The target is a glutaredoxin domain-containing protein from Saprolegniaceae.

Target sequence: MATGLQFVKNAIAQHAVVVFSKTTCPYCVMAKEVLRSAGATFHVVELNRMGDEPTGDDVQNACFQLTGQRTVPNVFVSGTSIGGGSDTKALHRSGKLVPMLREAGALP

Starting nanobody, numbered sequentially along the chain: QLQLVESGGGLVQAGGSMRLSCAASGTYFVGAMGWHRQAPGKQRELVAKIQYRGTDYDDSVKGRFTISRDNTKNTVYLQMNSLKVEDTAVYYCAARLTVLDDKYYWGQGTQVTVSS

Predicted starting complex, target first:
């Protein structure tokens, strides 16, 4: 049985960039758009599309346990959270996001 | 490679205040940072840690110490108020790059001495 914690750790171990998201969340759409415009390869976990082992709530609670952030989007780069959609946008505006993505191997 | 450099330590009278800084270099972002301290004859122990949005404090410093971070500078701060003689220790900055392992990176330490 996969726990929410095991699920999150597996996802962020397998992908340089992971976005924990809900399909209808405007900030989640913004985070994905920022990452896309930066040229990143990223994996998306849509919490509201998950089944029951683990549930989306289990995964969201695990993200909170690991990062202190309960809300979506929660964007992970190289196994650590960089925050939500507004945080991702701010990193991009300040010029920090692209070098961070390159260091993580998420850019060509 | 990740390097941590502490600053801001020194001598202060009991009841006083002091602010420690720790700058991280060698990476563009560090997700979790914190402060540990080691008093003479004692083991190194956690004082405060900060993740992206979560903070945690040792009970002995709650209400007196505040940890904060500036992600644009990759820097973490420890504001220490109402200092007591028992706060005397070497304070070490610590960082963790990923939640996938238990590897910690450590600074060189900065001495904080609280005199009565």
């Amino acid at each position: 049985m996969a726990t929410g914690l095991q699920f999150v750790k597996n996802a962020i171990a397998q992908h340089a960039v992971v976005v924990f998201s809900k399909t209808t969340c405007p900030y989640c759409v913004m985070a994905k758009e920022v990452l896309r415009s930066a040229g990143a390869t990223f994996h998306v976990v849509e919490l509201n599309r998950m089944g029951d082992e683990p549930t989306g709530d289990d995964v969201q609670n695990a993200c909170f346990q690991l990062t202190g952030q309960r809300t979506v989007p929660n964007v992970f780069v190289s196994g650590t959270s960089i925050g939500g959609g507004s945080d991702t946008k701010a990193l991009h505006r300040s010029g920090k996001l692209v070098p961070m993505l390159r260091e993580a191997g998420a850019l060509p | 490679q990740l390097q941590l450099v502490e600053s801001g330590g020194g001598l202060v009278q009991a009841g006083g205040s002091m602010r420690l800084s720790c700058a991280a270099s060698g990476t563009y972002f560090v997700g979790a940072m914190g402060w540990h301290r080691q008093a003479p004859g004692k083991q190194r122990e956690l004082v405060a840690k900060i993740q992206y949005r979560g903070t945690d404090y040792d009970d002995s410093v709650k209400g007196r110490f505040t940890i904060s971070r500036d992600n644009t500078k990759n820097t973490v701060y420890l504001q220490m108020n109402s200092l007591k003689v028992e706060d005397t220790a070497v304070y070490y900055c610590a960082a963790r790059l990923t939640v996938l392992d238990d590897k910690y990176y450590w600074g060189q330490g900065t001495q904080v001495t609280v005199s009565s």

All structures and binding changes described here are computational predictions, not experimental observations.

## Mutant 1: G54->Q

Where G54->Q is made in CDR2, the binder's predicted affinity climbs. Glycine only grazes target T67 and G68, whereas glutamine lies against G68 and hydrogen-bonds to its backbone. Elsewhere, binder F29 gains contact with target L91, while binder Y52 loses its packing and hydrogen bond with target D87. An amide that reaches the target loop's backbone plausibly outweighs that loss. The edit is carried forward.

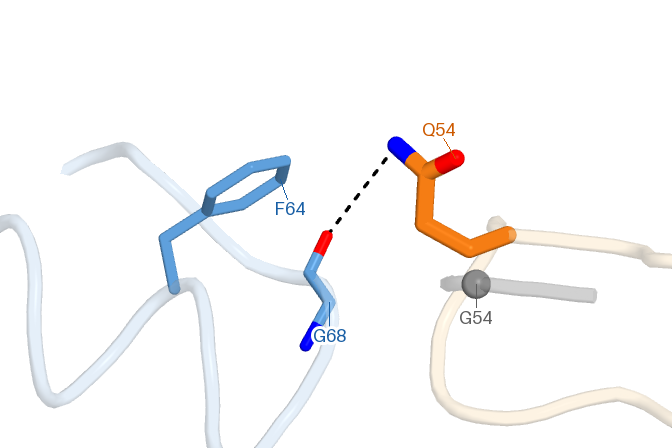
G54->Q beside target F64 and G68, with the old residue in gray, the new side chain in orange and target residues in blue. Each close-up shows one of several predicted models, with close polar atoms joined by dashes; a bond that most other predictions lack is treated as absent in the text.

## Mutant 2: G31->N

Looking at G31->N in CDR1, the predicted call is reduced binding. Glycine skims target T80 and S81, and asparagine only skims L66 and T80, its amide finding no hydrogen-bond partner on the target. Binder L97 gains a backbone hydrogen bond to target T80, but binder F29 and T98 lose their packing against target L91 and G79, respectively. G31 stays for now.

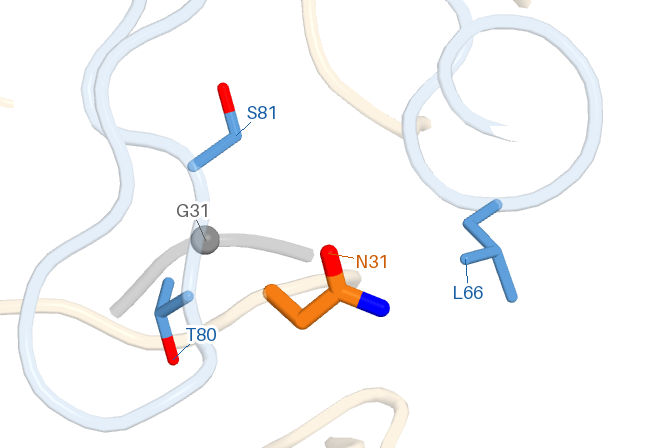
G31->N with target L66, T80 and S81.

## Mutant 3: V30->P

The binder with V30->P in CDR1 is a stronger predicted hit than the running best. Valine has no steady target contact, and proline only brushes target T80. Its neighbours F29 and G31, however, both gain backbone hydrogen bonds to T80. Proline restricts the backbone, so it may hold CDR1 in a shape that suits this target strand. Binder T27 also picks up target P99, while binder Y28 leaves P99 and M100 and binder Y52 leaves target G83. P30 joins Q54 in the running best.

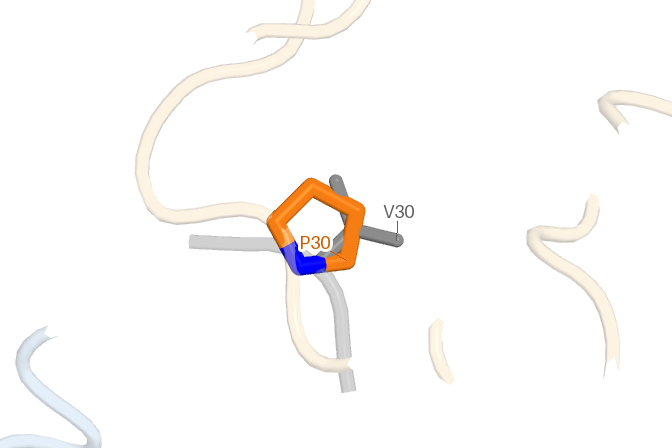
V30->P, with no target residue close enough to be drawn.

## Mutant 4: Y52->G

When Y52->G is introduced into the running best, predicted binding is greatly weakened. The CDR2 tyrosine now rests against target G68 and Q69, whereas glycine makes only a glancing contact with T67. Removing the ring leaves this stretch of target loop less covered and may also loosen CDR2. Y52 is kept.

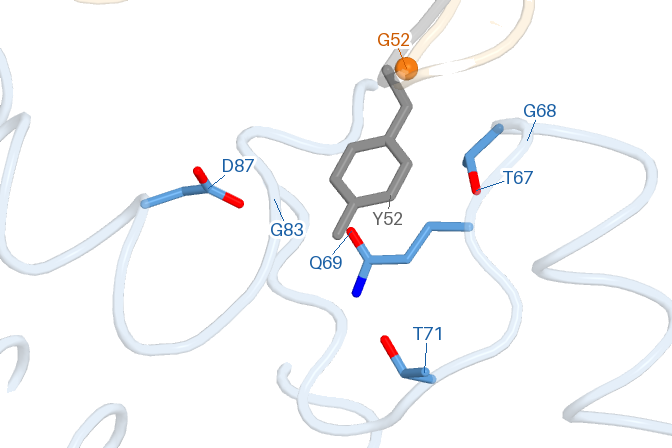
Y52->G among target residues including T67, G68 and Q69.

## Mutant 5: G31->F

Modelled engagement of the target by the G31->F variant wanes sharply. In the running best, the glycine backbone hydrogen-bonds to target T80. The mutant cannot be placed on the target with confidence, so there are no new contacts to read. A bulky ring may simply not fit where CDR1 runs so close to the strand. The edit is dropped.

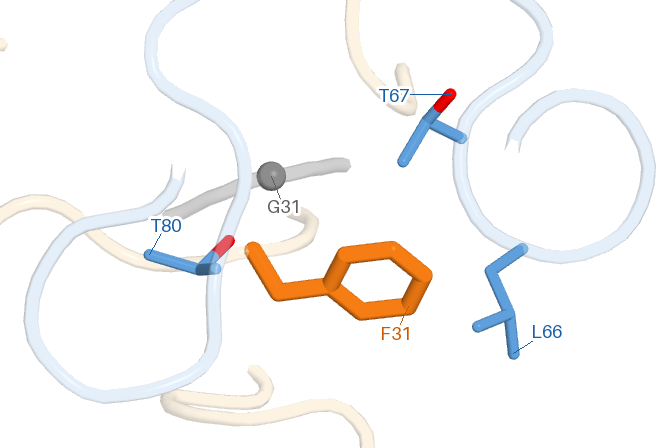
G31->F with target L66, T67 and T80.

## Mutant 6: G31->N beside P30

The likely effect of G31->N, now next to P30, is that computed binding gets stronger. Asparagine retains glycine's backbone hydrogen bond to target T80 and adds a hydrogen bond to the backbone of target L66.

The same edit lowers predicted binding in mutant 2, and the two mutants differ only at position 30. Proline probably positions the loop so that the amide can reach a partner. An edit can therefore be worth retesting once its neighbour changes. N31 is carried forward with P30 and Q54.

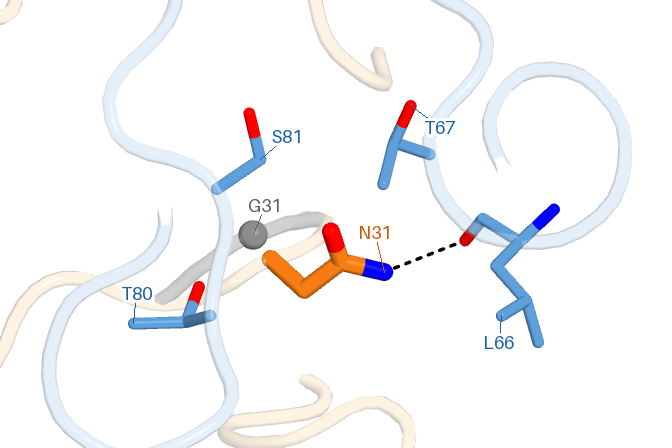
G31->N with target L66, T67, T80 and S81.

## Mutant 7: R96->I

Where R96->I is made in CDR3, predicted affinity is essentially preserved. Neither arginine nor isoleucine holds a steady contact with the target, which may be why removing the charge matters so little. Binder V99 gains packing against target I12 and F76, without a clear benefit. The running best keeps R96.

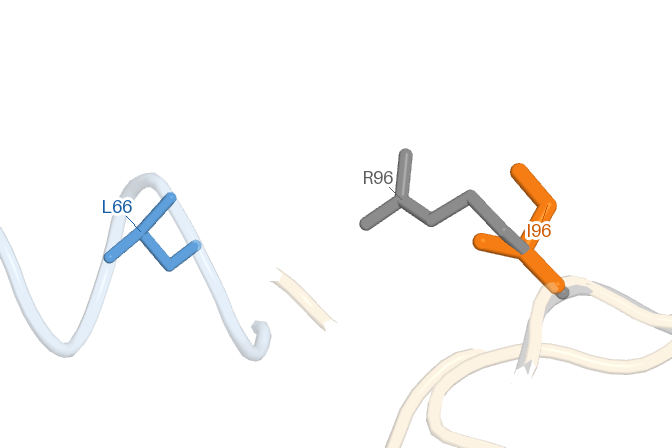
R96->I with target L66.

## Mutant 8: F29->N

For F29->N in CDR1, the predicted call is much reduced binding. Phenylalanine sits against target S81, I82, L91 and M100, a largely hydrophobic patch, and its backbone hydrogen-bonds to T80. The smaller, polar asparagine seems a poor match for that surface and merely grazes T80.

Binder N31 also loses its bond to T80, and binder T72 and L100 come away from target S94 and K9, respectively. New contacts from binder T27 and Y28 do not compensate. F29 stays.

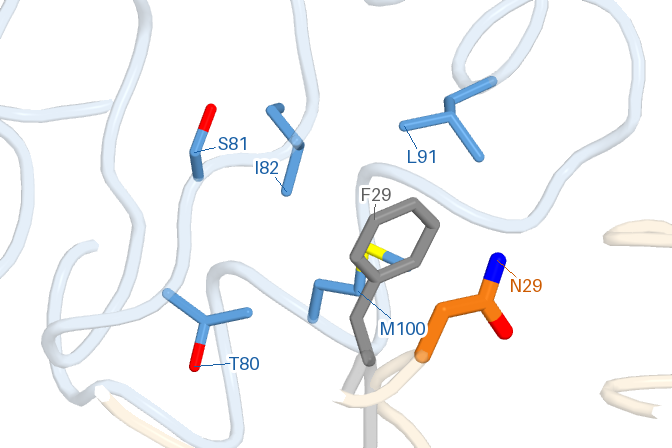
F29->N with target T80, S81, I82, L91 and M100.

## Mutant 9: Y52->R

The binder with Y52->R is predicted to be a far weaker hit than the running best. Arginine keeps tyrosine's packing against target G68 and Q69, and adds hydrogen bonds to Q69 and the backbone of S81. These contacts do not explain the drop. One possibility is the cost of confining and partly burying a flexible, charged side chain next to binder R53. The edit is set aside.

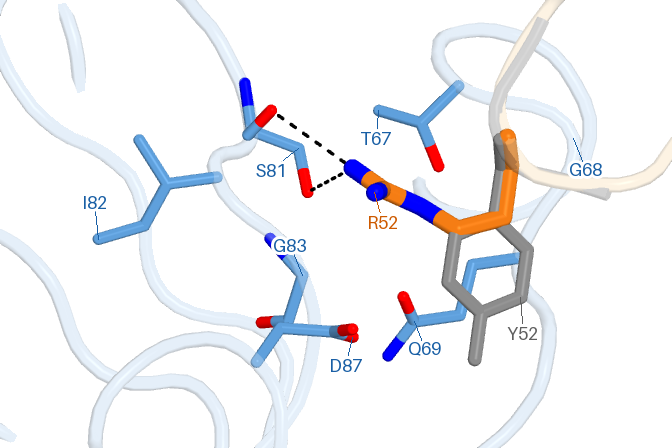
Y52->R among target residues including G68, Q69 and S81.

## Mutant 10: L97->S

When L97->S is introduced into CDR3, modelled binding is weakened. Leucine's backbone hydrogen-bonds to target T80, which serine hardly reaches. Binder N31 also loses its bond to target L66, although binder T27 gains contact with target E103. Serine has the same backbone groups, so the leucine side chain probably acts indirectly, by supporting the arrangement of the loops. L97 is retained.

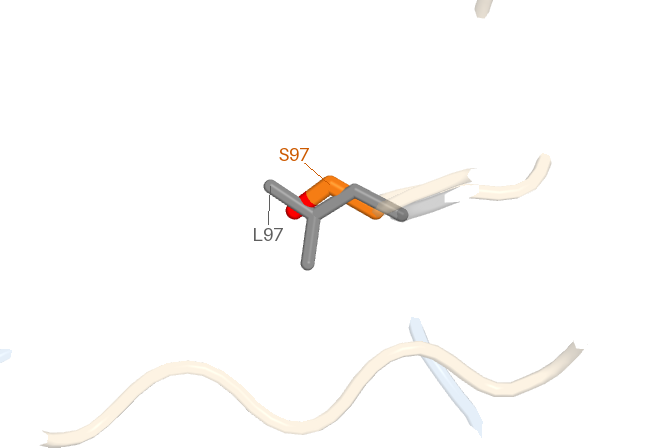
L97->S, with no target residue near enough to be shown.

## Mutant 11: L100->D

Predicted engagement by the L100->D variant falls steeply. This CDR3 leucine lies along a target helix, against K9, I12 and A13. Aspartate stays on K9 and forms a salt bridge with it, but gives up I12 and A13. Binder T98 also loses its hydrogen bond to the backbone of target G79. The charge pair appears to be a poor exchange for nonpolar coverage of the helix, and L100 stays.

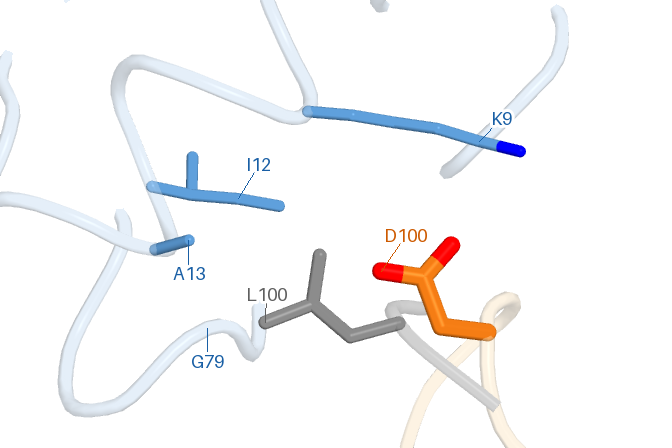
L100->D with target K9, I12, A13 and G79.

## Mutant 12: Y52->V

The expected effect of Y52->V is that binding gets weaker. Valine keeps contact with target Q69, trades G68 for S81 and makes a backbone-to-backbone hydrogen bond with T67. Binder R53 gains contact with target Q69, while binder L97 loses its bond to target T80. The penalty is milder than with glycine or arginine, suggesting that an uncharged side chain with some bulk partly replaces the ring. Y52 remains.

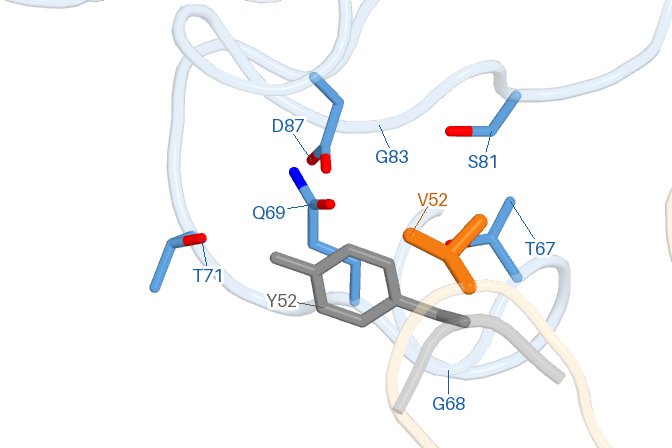
Y52->V among target residues including T67, G68, Q69 and S81.

## Mutant 13: L97->D

Where L97->D is made, predicted affinity drops a long way. Leucine supplies a backbone hydrogen bond to target T80, but the aspartate mutant yields no reliable bound structure for comparison. Together with the serine result, this suggests that the position prefers a hydrophobic side chain and tolerates negative charge especially badly. The edit is dropped.

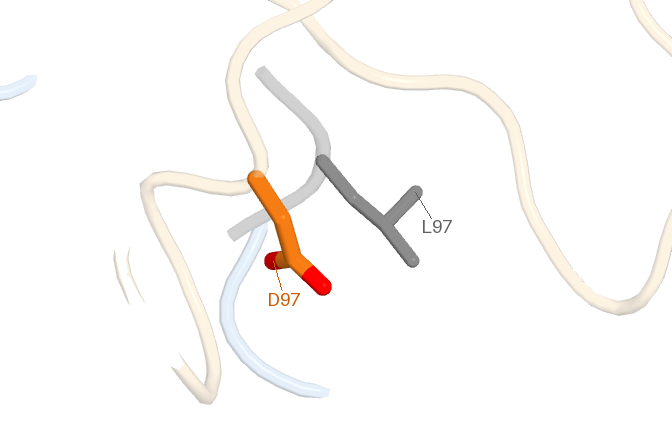
L97->D laid onto the earlier design's pose, with no target residue close enough to be drawn.

## Mutant 14: Y52->K

Looking at Y52->K, the predicted call is a large loss of binding. Tyrosine covers target G68 and Q69, while the lysine mutant's placement is too uncertain to assign contacts. The outcome echoes arginine and hints that a long, positively charged side chain does not suit this site, even with target D87 nearby. The running best is unchanged.

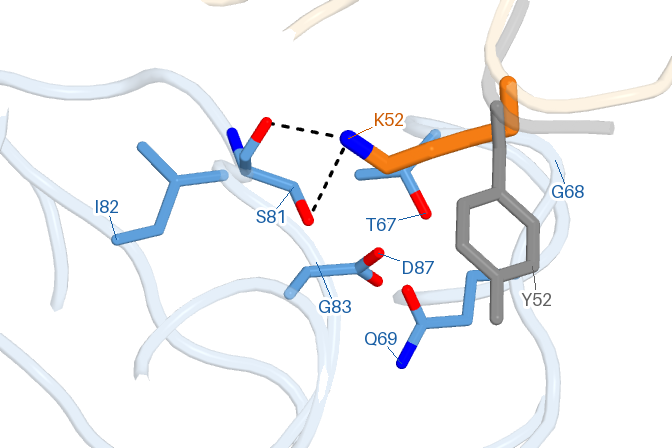
Y52->K among target residues including G68, Q69 and D87.

## Mutant 15: T27->W

The binder with T27->W in CDR1 is predicted to be a comparable hit to the running best. Threonine touches target P99, and tryptophan spreads along the same helix over P99, M100 and E103. The contacts do not show why the wider coverage brings no clear gain. T27 is kept.

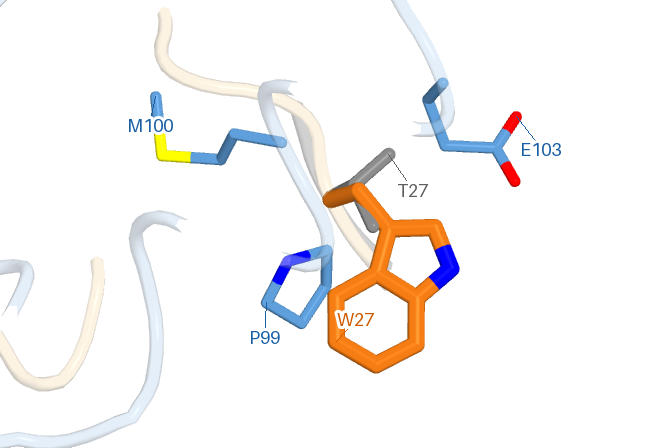
T27->W with target P99, M100 and E103.

## Mutant 16: V99->Y

When V99->Y is introduced into CDR3, computed binding is severely weakened. Valine sits against target L66 and pairs its backbone with that of G79. Tyrosine touches target I12, L66, T67, F76, G79, T80 and S81, but the backbone pairing is gone. So are the hydrogen bonds from binder N31 to target L66 and from binder L97 to target T80. The larger ring may wedge the loops out of alignment. V99 stays.

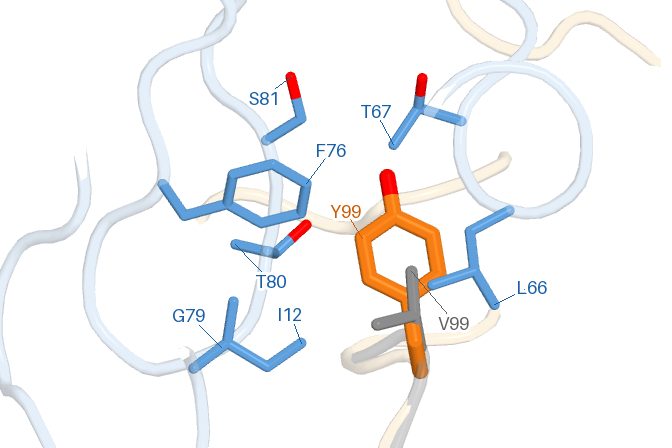
V99->Y among target residues including I12, L66, F76, G79 and T80.

## Mutant 17: F29->I

Modelled engagement by the F29->I variant wanes greatly. Isoleucine preserves the backbone hydrogen bond to target T80 and the packing against I82 and M100, but does not reach S81 or L91. A new hydrogen bond from binder T27 to target E103 does not make up the difference. Read alongside asparagine, this suggests that the patch needs phenylalanine's size and flat shape as well as its hydrophobicity. The edit is not kept.

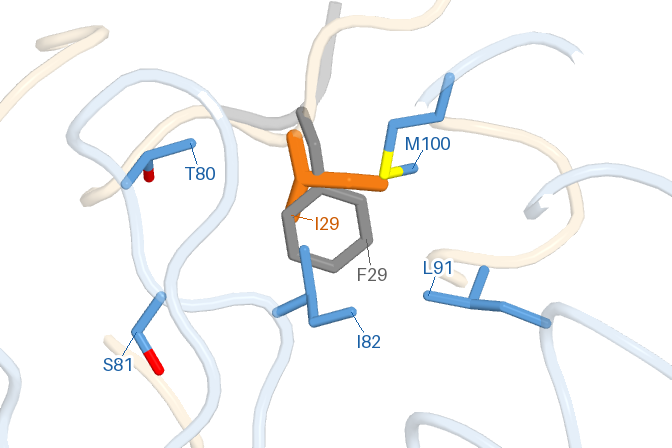
F29->I with target T80, S81, I82, L91 and M100.

## Mutant 18: Q51->I

The likely effect of Q51->I in CDR2 is that predicted binding gets much weaker. Glutamine hydrogen-bonds to the backbone of target L66 and rests against T67. Isoleucine has no polar side-chain group to make that bond and only skims T67 and G68. CDR1 contacts shift too: binder F29 loses its bond to target T80 and its contact with S81, binder T27 trades target P99 for E103, and binder Y28 settles against target T80 and M100. The glutamine may help seat the whole binder, and it is retained.

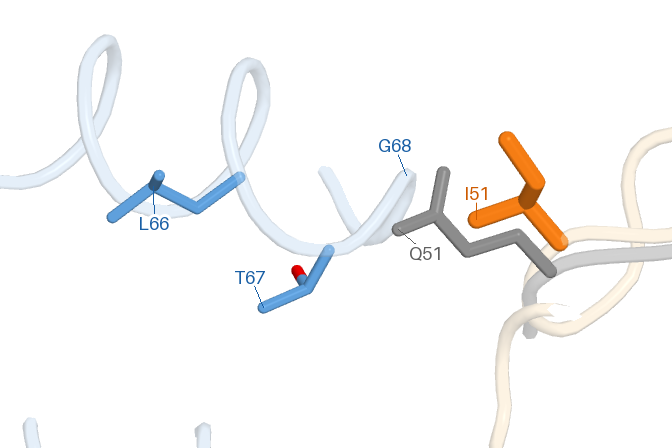
Q51->I with target L66, T67 and G68.

## The overall best and what the target wants

The best design is mutant 6, which carries V30->P, G31->N and G54->Q and is predicted to bind far better than the start. Its interface is modelled with confidence.

Final sequence: QLQLVESGGGLVQAGGSMRLSCAASGTYFPNAMGWHRQAPGKQRELVAKIQYRQTDYDDSVKGRFTISRDNTKNTVYLQMNSLKVEDTAVYYCAARLTVLDDKYYWGQGTQVTVSS

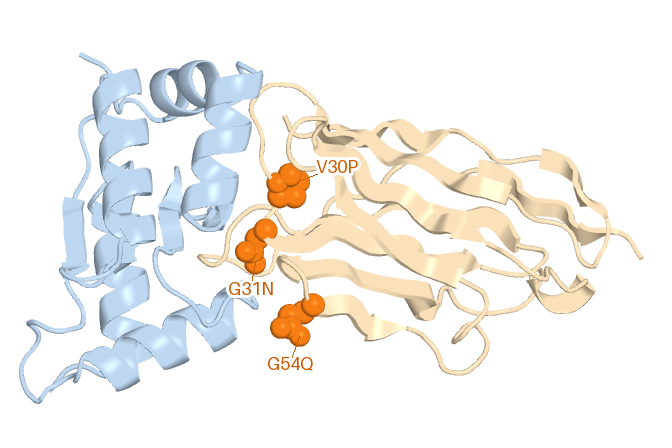
The whole final complex, with the target in pale blue, the binder in pale orange and the side chains that differ from the start as orange spheres.

The predictions favor a binder whose backbone hydrogen-bonds to target G79 and T80, here through positions 29, 31, 97 and 99, with proline at 30 apparently shaping CDR1. They also favor amide side chains that reach the target backbone: Q51 and N31 at target L66, and Q54 at target G68. N31 helps with proline beside it and hurts with valine there.

Around these bonds, the preferred side chains are uncharged and closely fitted. They are phenylalanine at 29 for target I82, L91 and M100, tyrosine at 52 for target G68 and Q69, compact valine at 99 for target L66, and leucine at 100 for the helix bearing I12 and A13. Leucine is also preferred at 97, probably as structural support. Positions 27 and 96 each tolerate the replacement tried, without gain.

The predictions disfavor aromatic bulk at 31 and 99, smaller residues at 29 and 52, positive charge at 52, serine or aspartate at 97, aspartate at 100, and replacing the amide at 51 with isoleucine. A new salt bridge or a wider footprint is not favored when it costs the existing hydrophobic fit or backbone hydrogen bonds.